# Mutating a nanobody against a PEP-CTERM sorting domain-containing protein

The surface covered by this nanobody was a patch of strands and adjoining loops on the PEP-CTERM sorting domain-containing protein of Aetokthonos hydrillicola. Glycines and aliphatic side chains lay along the strands, with a phenylalanine nearby, while the loops offered serines and asparagines. All structures and binding effects described here were predicted by computation, and none was measured in a laboratory.

Target sequence: MMNTSKFSCLAGILVALGLLSNIKPADAITFNFSTTINGLNYSGTLDFASTGTNLAPLLNSNTVLTQYQGNTVNSTAASFVGSPKFDVTASTLTIASNGGLTYSSGQTLGFLSLSSIQDSSNFNSATATFTPVPFEFSPLEGMGLGLPLFIGVRILKKRNALKKSSRELQEITN

Starting nanobody sequence: QVQLVESGGGLVQPGRSLRLSCAASGYDGDIFLMAWYRQAPGKQRELVASINYEGITKYADSVKGRFTISRDNGKNTVYLQMNSLKPEDTAVYYCNVGEPEYWGQGTQVTVSS

Structure prediction before any mutation:
Amino acid sequence: MMNTSKFSCLAGILVALGLLSNIKPADAITFNFSTTINGLNYSGTLDFASTGTNLAPLLNSNTVLTQYQGNTVNSTAASFVGSPKFDVTASTLTIASNGGLTYSSGQTLGFLSLSSIQDSSNFNSATATFTPVPFEFSPLEGMGLGLPLFIGVRILKKRNALKKSSRELQEITN
Amino acid sequence: QVQLVESGGGLVQPGRSLRLSCAASGYDGDIFLMAWYRQAPGKQRELVASINYEGITKYADSVKGRFTISRDNGKNTVYLQMNSLKPEDTAVYYCNVGEPEYWGQGTQVTVSS
Repeated sequence: MMNTSKFSCLAGILVALGLLSNIKPADAITFNFSTTINGLNYSGTLDFASTGTNLAPLLNSNTVLTQYQGNTVNSTAASFVGSPKFDVTASTLTIASNGGLTYSSGQTLGFLSLSSIQDSSNFNSATATFTPVPFEFSPLEGMGLGLPLFIGVRILKKRNALKKSSRELQEITN
Repeated sequence: QVQLVESGGGLVQPGRSLRLSCAASGYDGDIFLMAWYRQAPGKQRELVASINYEGITKYADSVKGRFTISRDNGKNTVYLQMNSLKPEDTAVYYCNVGEPEYWGQGTQVTVSS
């Protein structure tokens, strides 16, 4: 069991090194989406800071369009159209509020009720499949001997419930 | 609490025009997709026209060339210009915003000589 002092030390080192901007939150989750609209493949990912209801995807490098109208692309979501919101669990993603994403290369997709994706340029739509991306190491987790660092970073990110962890430490030291 | 309020319905003679309006209030931000449906007595509700945020439209075959859907994104308002009205256009017309799904209470359009 990793104690709070080891966890705090590792987190302090990572923050001091200026790597915090690249650290993915511990309860963050990414979903693949895929669909075929009029025989053409569409796919990409949607990144979320946490599970929950009525969540907007993050506009970052993990919210990306990878296939559009059957062509491979690599286009990061740049802006919202309307207010796309999702209900996010560890295993499911459902559309809670219709909206769209405009991607850096100029494409726009609508995310519509019943898990439908619309190509906004032509109004065509189809039901999409949303599947969670398996848990991946962060860039810090890929350092080889990073198992204690990985656990420390995950525990630090979950320390928004810090009161629980602090109570457990106090009980142990007593 | 989103509310959709339709207006502009009425009784008109065949060949005349009506303009329906629907204002959405209480919606956070712009609405991506807005639509008009209609339900005639004894029939299922059917899509009449849809418009997305980019202004791309879709029409039922029965109204193409006679009806025009448009929107004002700054006001979350959708319009239906209905020209060359026919008795078979008689129905309650509903404004719709999907997911969360919201419907207006409807406005009656009656086309009769």

Residues are numbered sequentially along each chain, without an antibody numbering scheme. At the start, binder F32 in CDR1 lay among target V81, G99, G100, G110, L112 and S120. Binder L33, S50, N52, I56 and K58 gathered around target F123, and CDR3 reached target S97 and N98. Each mutant was built from and compared with the incumbent, the best design up to that point.

## Y53->R

Y53->R in CDR2 was predicted to diminish binding sharply. The tyrosine had rested against target V81, whereas the mutant could not be placed reliably on the target. A flexible, charged arginine was probably a poor substitute for an aromatic ring beside a nonpolar valine. The starting design remained the incumbent.

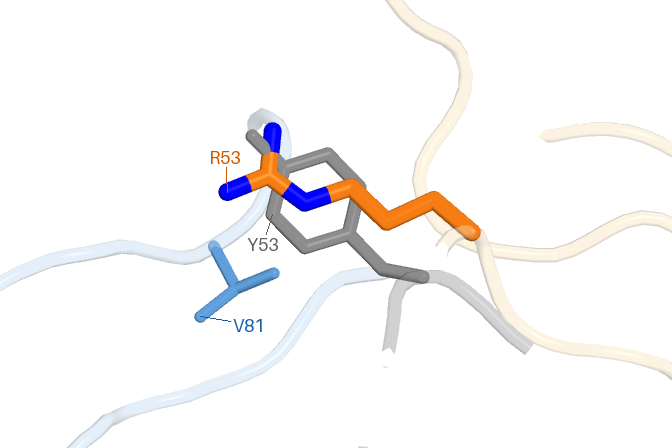
Y53->R beside target V81, with the old side chain in gray, the new one in orange and the target in blue. Throughout, dashed lines are the polar contacts of just the one model drawn; the text counts only contacts that most of the models share.

## L33->H

With L33->H in CDR1, the nanobody was predicted to bind far worse. Leucine had made a hydrophobic contact with target F123, and no dependable binding position emerged with histidine. The more polar, rigid imidazole may have fitted less well against the phenyl ring, and L33 was kept.

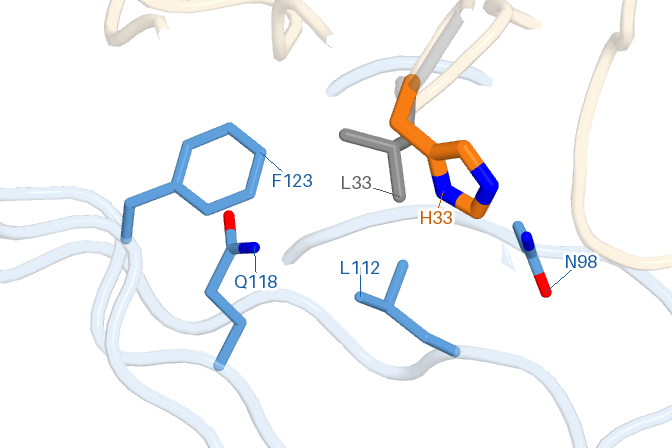
L33->H laid onto the earlier design's pose, with target N98, L112, Q118 and F123.

## K58->I and G98->N

Pairing K58->I in CDR2 with G98->N in CDR3 was predicted to diminish binding greatly. Binder K58 had lain against target F123, while binder G98 had only grazed target N98. The mutant's placement was too uncertain to reveal new contacts, and this comparison could not separate the effects of the mutations. Neither was carried forward from this mutant.

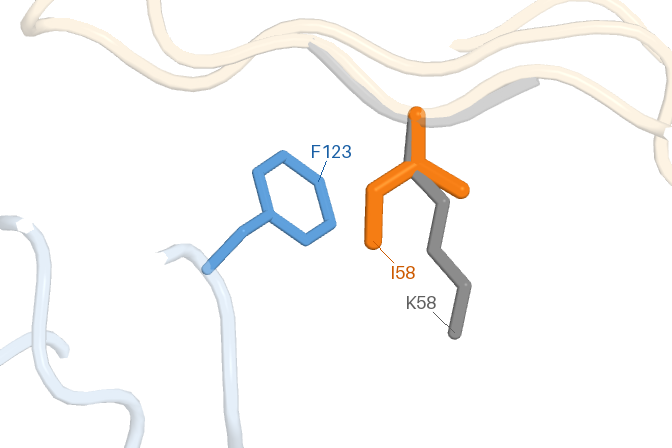
K58->I laid onto the earlier design's pose, next to target F123.

## I56->N and K58->I

The CDR2 mutant carrying I56->N and K58->I was predicted to bind far worse and was discarded. Binder I56 had touched target S121, N122 and F123, with binder K58 also against F123. The mutant sat differently: its N56 hydrogen-bonded to target T102 and touched T108, while its I58 met target V81, G99 and G110. These new contacts apparently did not compensate for the loss of the original arrangement.

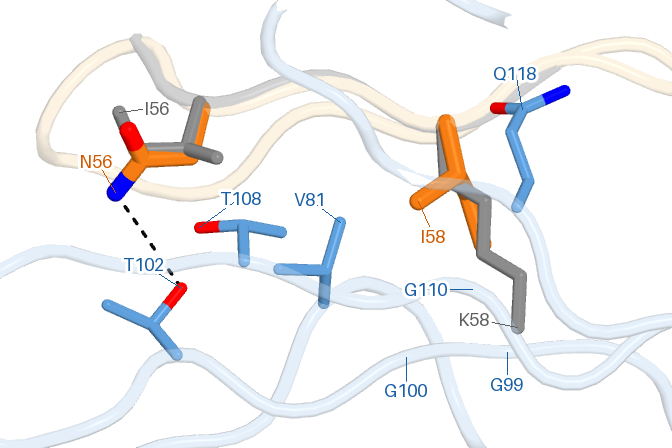
K58->I and I56->N, with the old binder laid onto the new pose, among target V81, G99, G100, T102, T108, G110 and Q118.

## N52->D and T57->N

Together, N52->D and T57->N in CDR2 were predicted to diminish binding severely, leaving the incumbent in place. Binder N52 had hydrogen-bonded to target Q118 and the S120 backbone while touching F123, which binder T57 only brushed. The mutant gave no trustworthy complex. Aspartate lacks asparagine's side-chain hydrogen-bond donor and adds a charge, which could have disrupted this network, although T57->N may also have contributed.

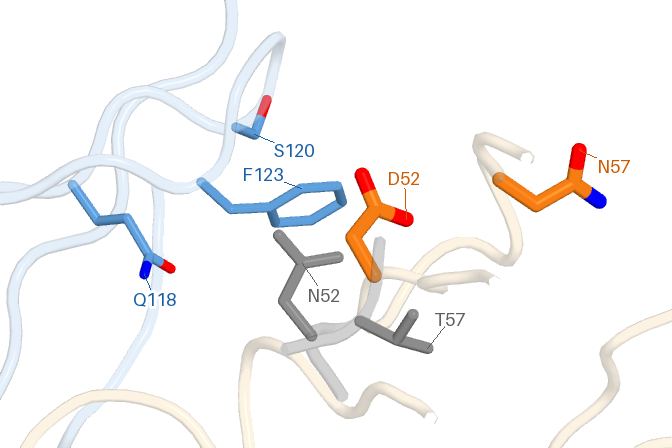
N52->D and T57->N with target Q118, S120 and F123.

## I56->N and T57->Y

Combining I56->N with T57->Y in CDR2 was predicted to boost binding, and this mutant became the incumbent. Binder N56 gave up isoleucine's contact with target F123 but stayed against S121 and N122, adding hydrogen bonds to the backbone of target S120 and S121. Binder Y57, like the threonine before it, hardly reached target F123. Elsewhere, binder F32 lost target G100, and binder E54 lost its hydrogen bond to target T108.

An amide plausibly suited this polar loop because it could engage backbone groups that a hydrocarbon could only cover. Neither mutation was tested alone, however, so the gain belonged to the pair.

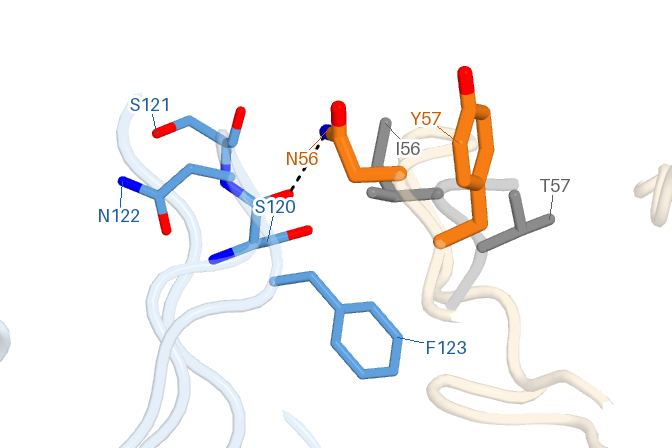
I56->N and T57->Y with target S120, S121, N122 and F123.

## Y53->R and G98->Y

A mutant with Y53->R in CDR2 and G98->Y in CDR3 was predicted to bind far worse and was set aside. In the incumbent, Y53 touched target V81, and the G98 backbone hydrogen-bonded to target N98. The mutant had no well-defined placement. Since Y53->R had already done badly alone, it may have been enough to explain the loss, leaving the effect of G98->Y unclear.

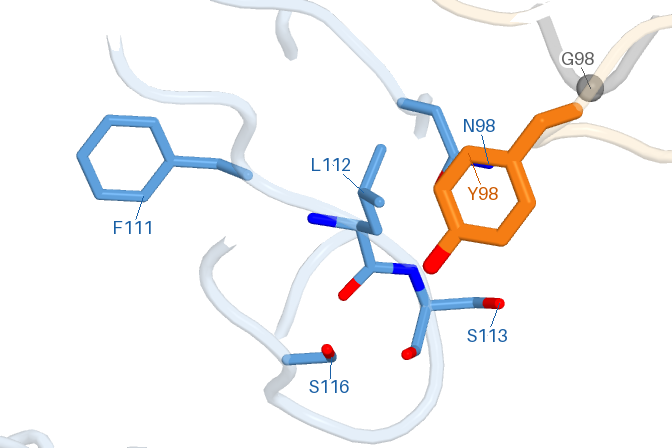
G98->Y laid onto the earlier design's pose, with target N98, F111, L112, S113 and S116.

## K58->I in the N56, Y57 background

On its own, K58->I was predicted to diminish binding steeply, so lysine stayed. Binder K58 had leaned on target F123, and with isoleucine the complex could not be modelled convincingly. Lysine's long methylene chain can lie along an aromatic ring while its charged tip stays in water, an arrangement that a short, branched side chain perhaps could not reproduce. This result also made K58->I a likely contributor to the losses in the earlier pairs containing it.

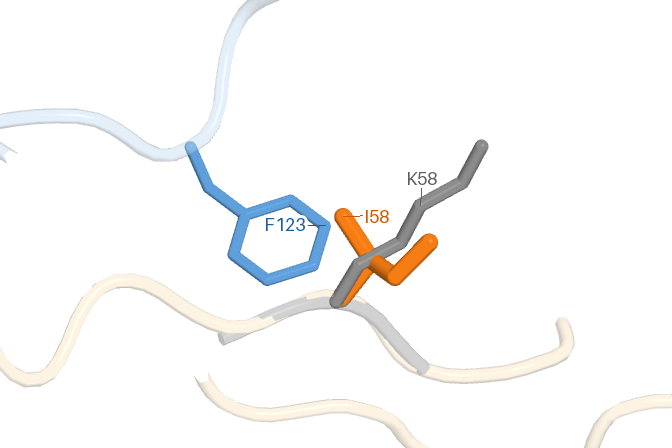
K58->I laid onto the earlier design's pose, beside target F123.

## E54->D and P100->K

The nanobody carrying E54->D in CDR2 and P100->K in CDR3 was predicted to bind better and took over as incumbent. Like glutamate, binder D54 touched and hydrogen-bonded to target S120. It lost the bond to the target S121 backbone but added a backbone hydrogen bond with S120. Binder P100 had by then only skimmed target S97, and K100 found no lasting partner. Meanwhile, binder E101 gained contact with target N98, and binder F32 exchanged target G99 for T108.

The shorter acid may have drawn CDR2 closer to the target loop, or removing proline may have let CDR3 settle differently. The pair could not distinguish these explanations.

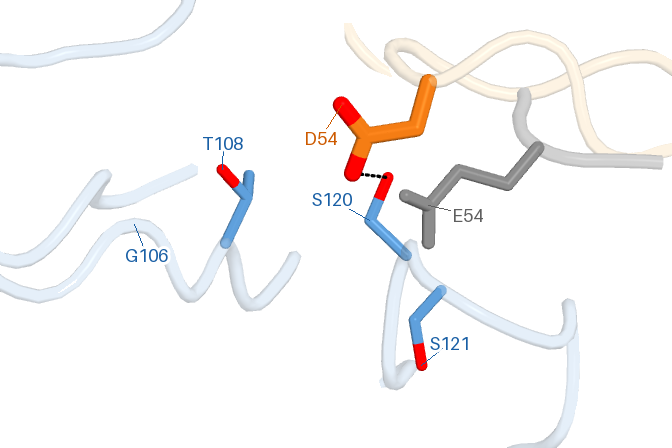
E54->D with target G106, T108, S120 and S121.

## L33->T and N56->T

Introducing L33->T in CDR1 and N56->T in CDR2 was predicted to diminish binding greatly, and both were dropped. Where leucine had pressed against target F123, T33 made only glancing contact with target L112, Q118 and F123. Binder T56 lost asparagine's hydrogen bonds to the target loop and scarcely reached S120 and F123. Binder D30 and F32 also rearranged their contacts, with F32 losing target L109 and Q118. Threonine was possibly too short at one or both positions.

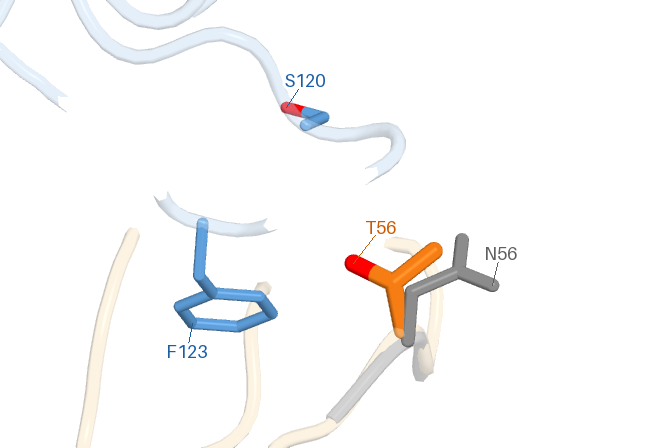
N56->T, with the old binder laid onto the new pose, near target S120 and F123.

## K58->I in the D54, K100 background

Applied to the updated incumbent, K58->I gave a mutant predicted to bind far worse, and it was not retained. This time isoleucine kept the contact with target F123, although binder E101 lost its packing against target N98. The contacts did not readily explain so large a drop. Lysine's charge or reach may have mattered beyond simply touching the ring.

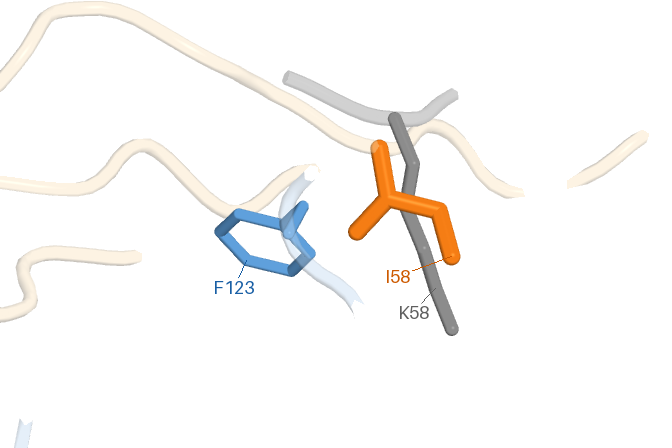
K58->I beside target F123.

## N52->S

The CDR2 mutation N52->S was predicted to diminish binding sharply. Serine still touched target F123 but lost the hydrogen bonds to target Q118 and the S120 backbone. The nanobody shifted, and its F32 left target L109 and Q118 for G99 and G100. The longer amide of N52, which was kept, probably helped to hold the binder in register.

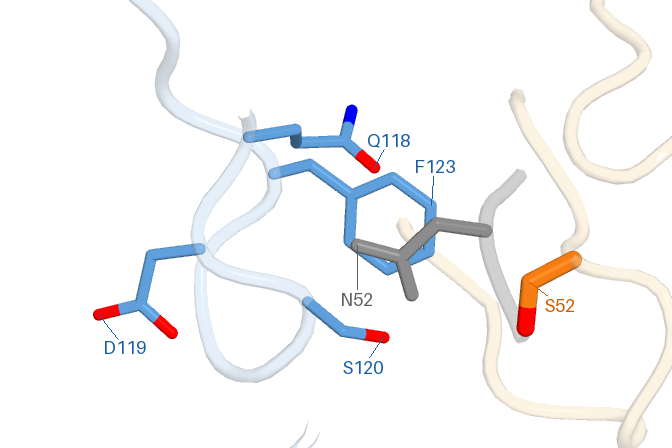
N52->S with target Q118, D119, S120 and F123.

## G98->N

Made alone, G98->N in CDR3 was predicted to boost binding, producing a new incumbent. Glycine had offered only a backbone hydrogen bond to target N98. The binder's new asparagine preserved that bond, nestled against the same target residue and hydrogen-bonded to its backbone. Binder Y27 also gained contact with target G82.

The side chain seemed to supply interactions that glycine could not. Its earlier pairing with K58->I may have hidden this benefit, although the background had also changed since then.

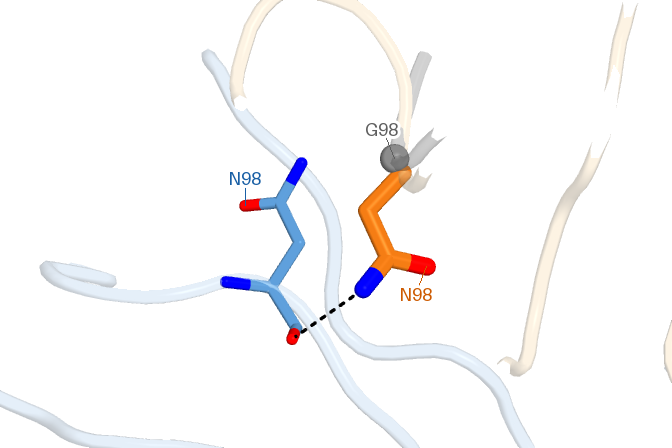
Binder G98->N beside target N98.

## N98->Q

With N98->Q at the same CDR3 position, the nanobody was predicted to bind worse, so asparagine remained. Glutamine retained the backbone hydrogen bond to target N98 but lost the additional bond and the close packing. Its extra methylene probably carried the amide out of position, suggesting that length mattered as well as chemistry.

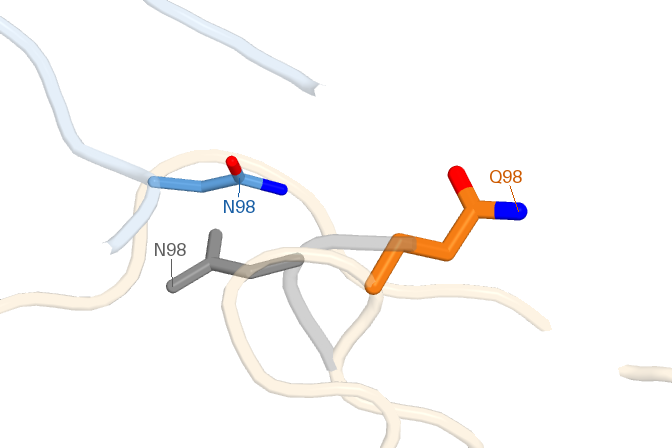
Binder N98->Q beside target N98.

## D28->R and I51->L

The combination of D28->R in CDR1 and I51->L in CDR2 was predicted to diminish binding severely and was rejected. Binder D28 had only brushed target G82 and S83, and binder I51 had been at the fringe of target F123, yet the mutant had no reliable placement. Such faint contacts did not explain the loss. Charge reversal or altered support for CDR2 might have been responsible.

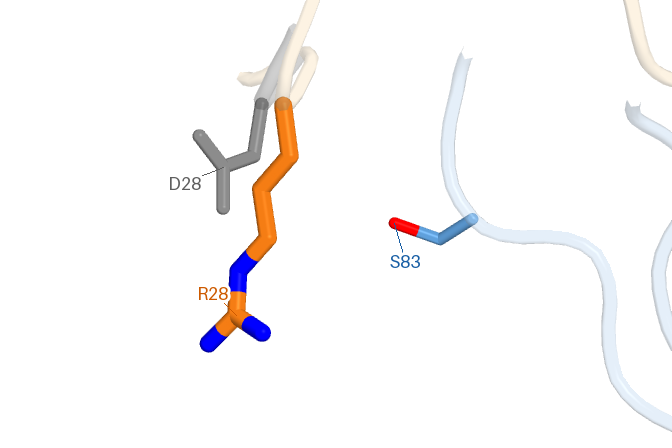
D28->R laid onto the earlier design's pose, near target S83.

## F32->W

The CDR1 mutant F32->W was predicted to bind far worse, and phenylalanine was retained. F32 had nestled among target V81, T108, L109, G110, L112, Q118 and S120. Tryptophan kept most of this packing, reached target G100 and hydrogen-bonded to Q118. However, binder Y27 lost target G82, binder N52 stopped packing against target S120, and binder D54 lost its backbone hydrogen bond to that serine. The larger ring may have made room for itself at its neighbours' expense.

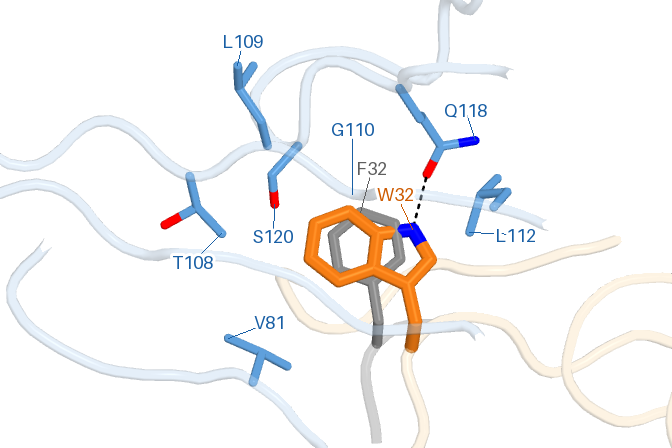
F32->W among target V81, T108, L109, G110, L112, Q118 and S120.

## The design with E54->D, I56->N, T57->Y, G98->N and P100->K

The best design overall carried E54->D, I56->N, T57->Y, G98->N and P100->K. It was predicted to bind far better than the starting nanobody, and its interface was modelled with confidence.

Final nanobody sequence: QVQLVESGGGLVQPGRSLRLSCAASGYDGDIFLMAWYRQAPGKQRELVASINYDGNYKYADSVKGRFTISRDNGKNTVYLQMNSLKPEDTAVYYCNVNEKEYWGQGTQVTVSS

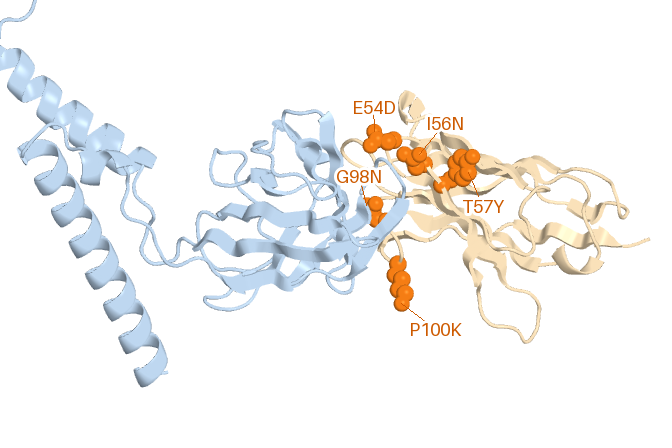
The whole final complex, with the target in pale blue, the binder in pale orange and the side chains that differ from the start as orange spheres.

## What this target wants from a binder

The predictions favored a closely fitted nonpolar centre. This comprised a phenylalanine at binder position 32 over the target strands, a tyrosine at 53 against target V81, and leucine at 33 and lysine at 58 around target F123.

Around that centre, they favored short polar side chains able to reach the target's loops and backbone. Binder N52 engaged target Q118 and S120, and binder N98 engaged target N98, with single mutations supporting both choices. Binder D54 and N56 suited the loop at target S120 to N122, although their benefit was seen only alongside K100 and Y57, respectively. Binder E99 and E101 added hydrogen bonds around target N98 and S113 but were never varied.

The predictions argued against arginine at binder position 53, histidine at 33 and isoleucine at 58. They also disfavored changes of size within a similar chemistry: tryptophan at 32, serine at 52 and glutamine at 98. On this surface, a new contact appeared most useful when the surrounding interface stayed in place.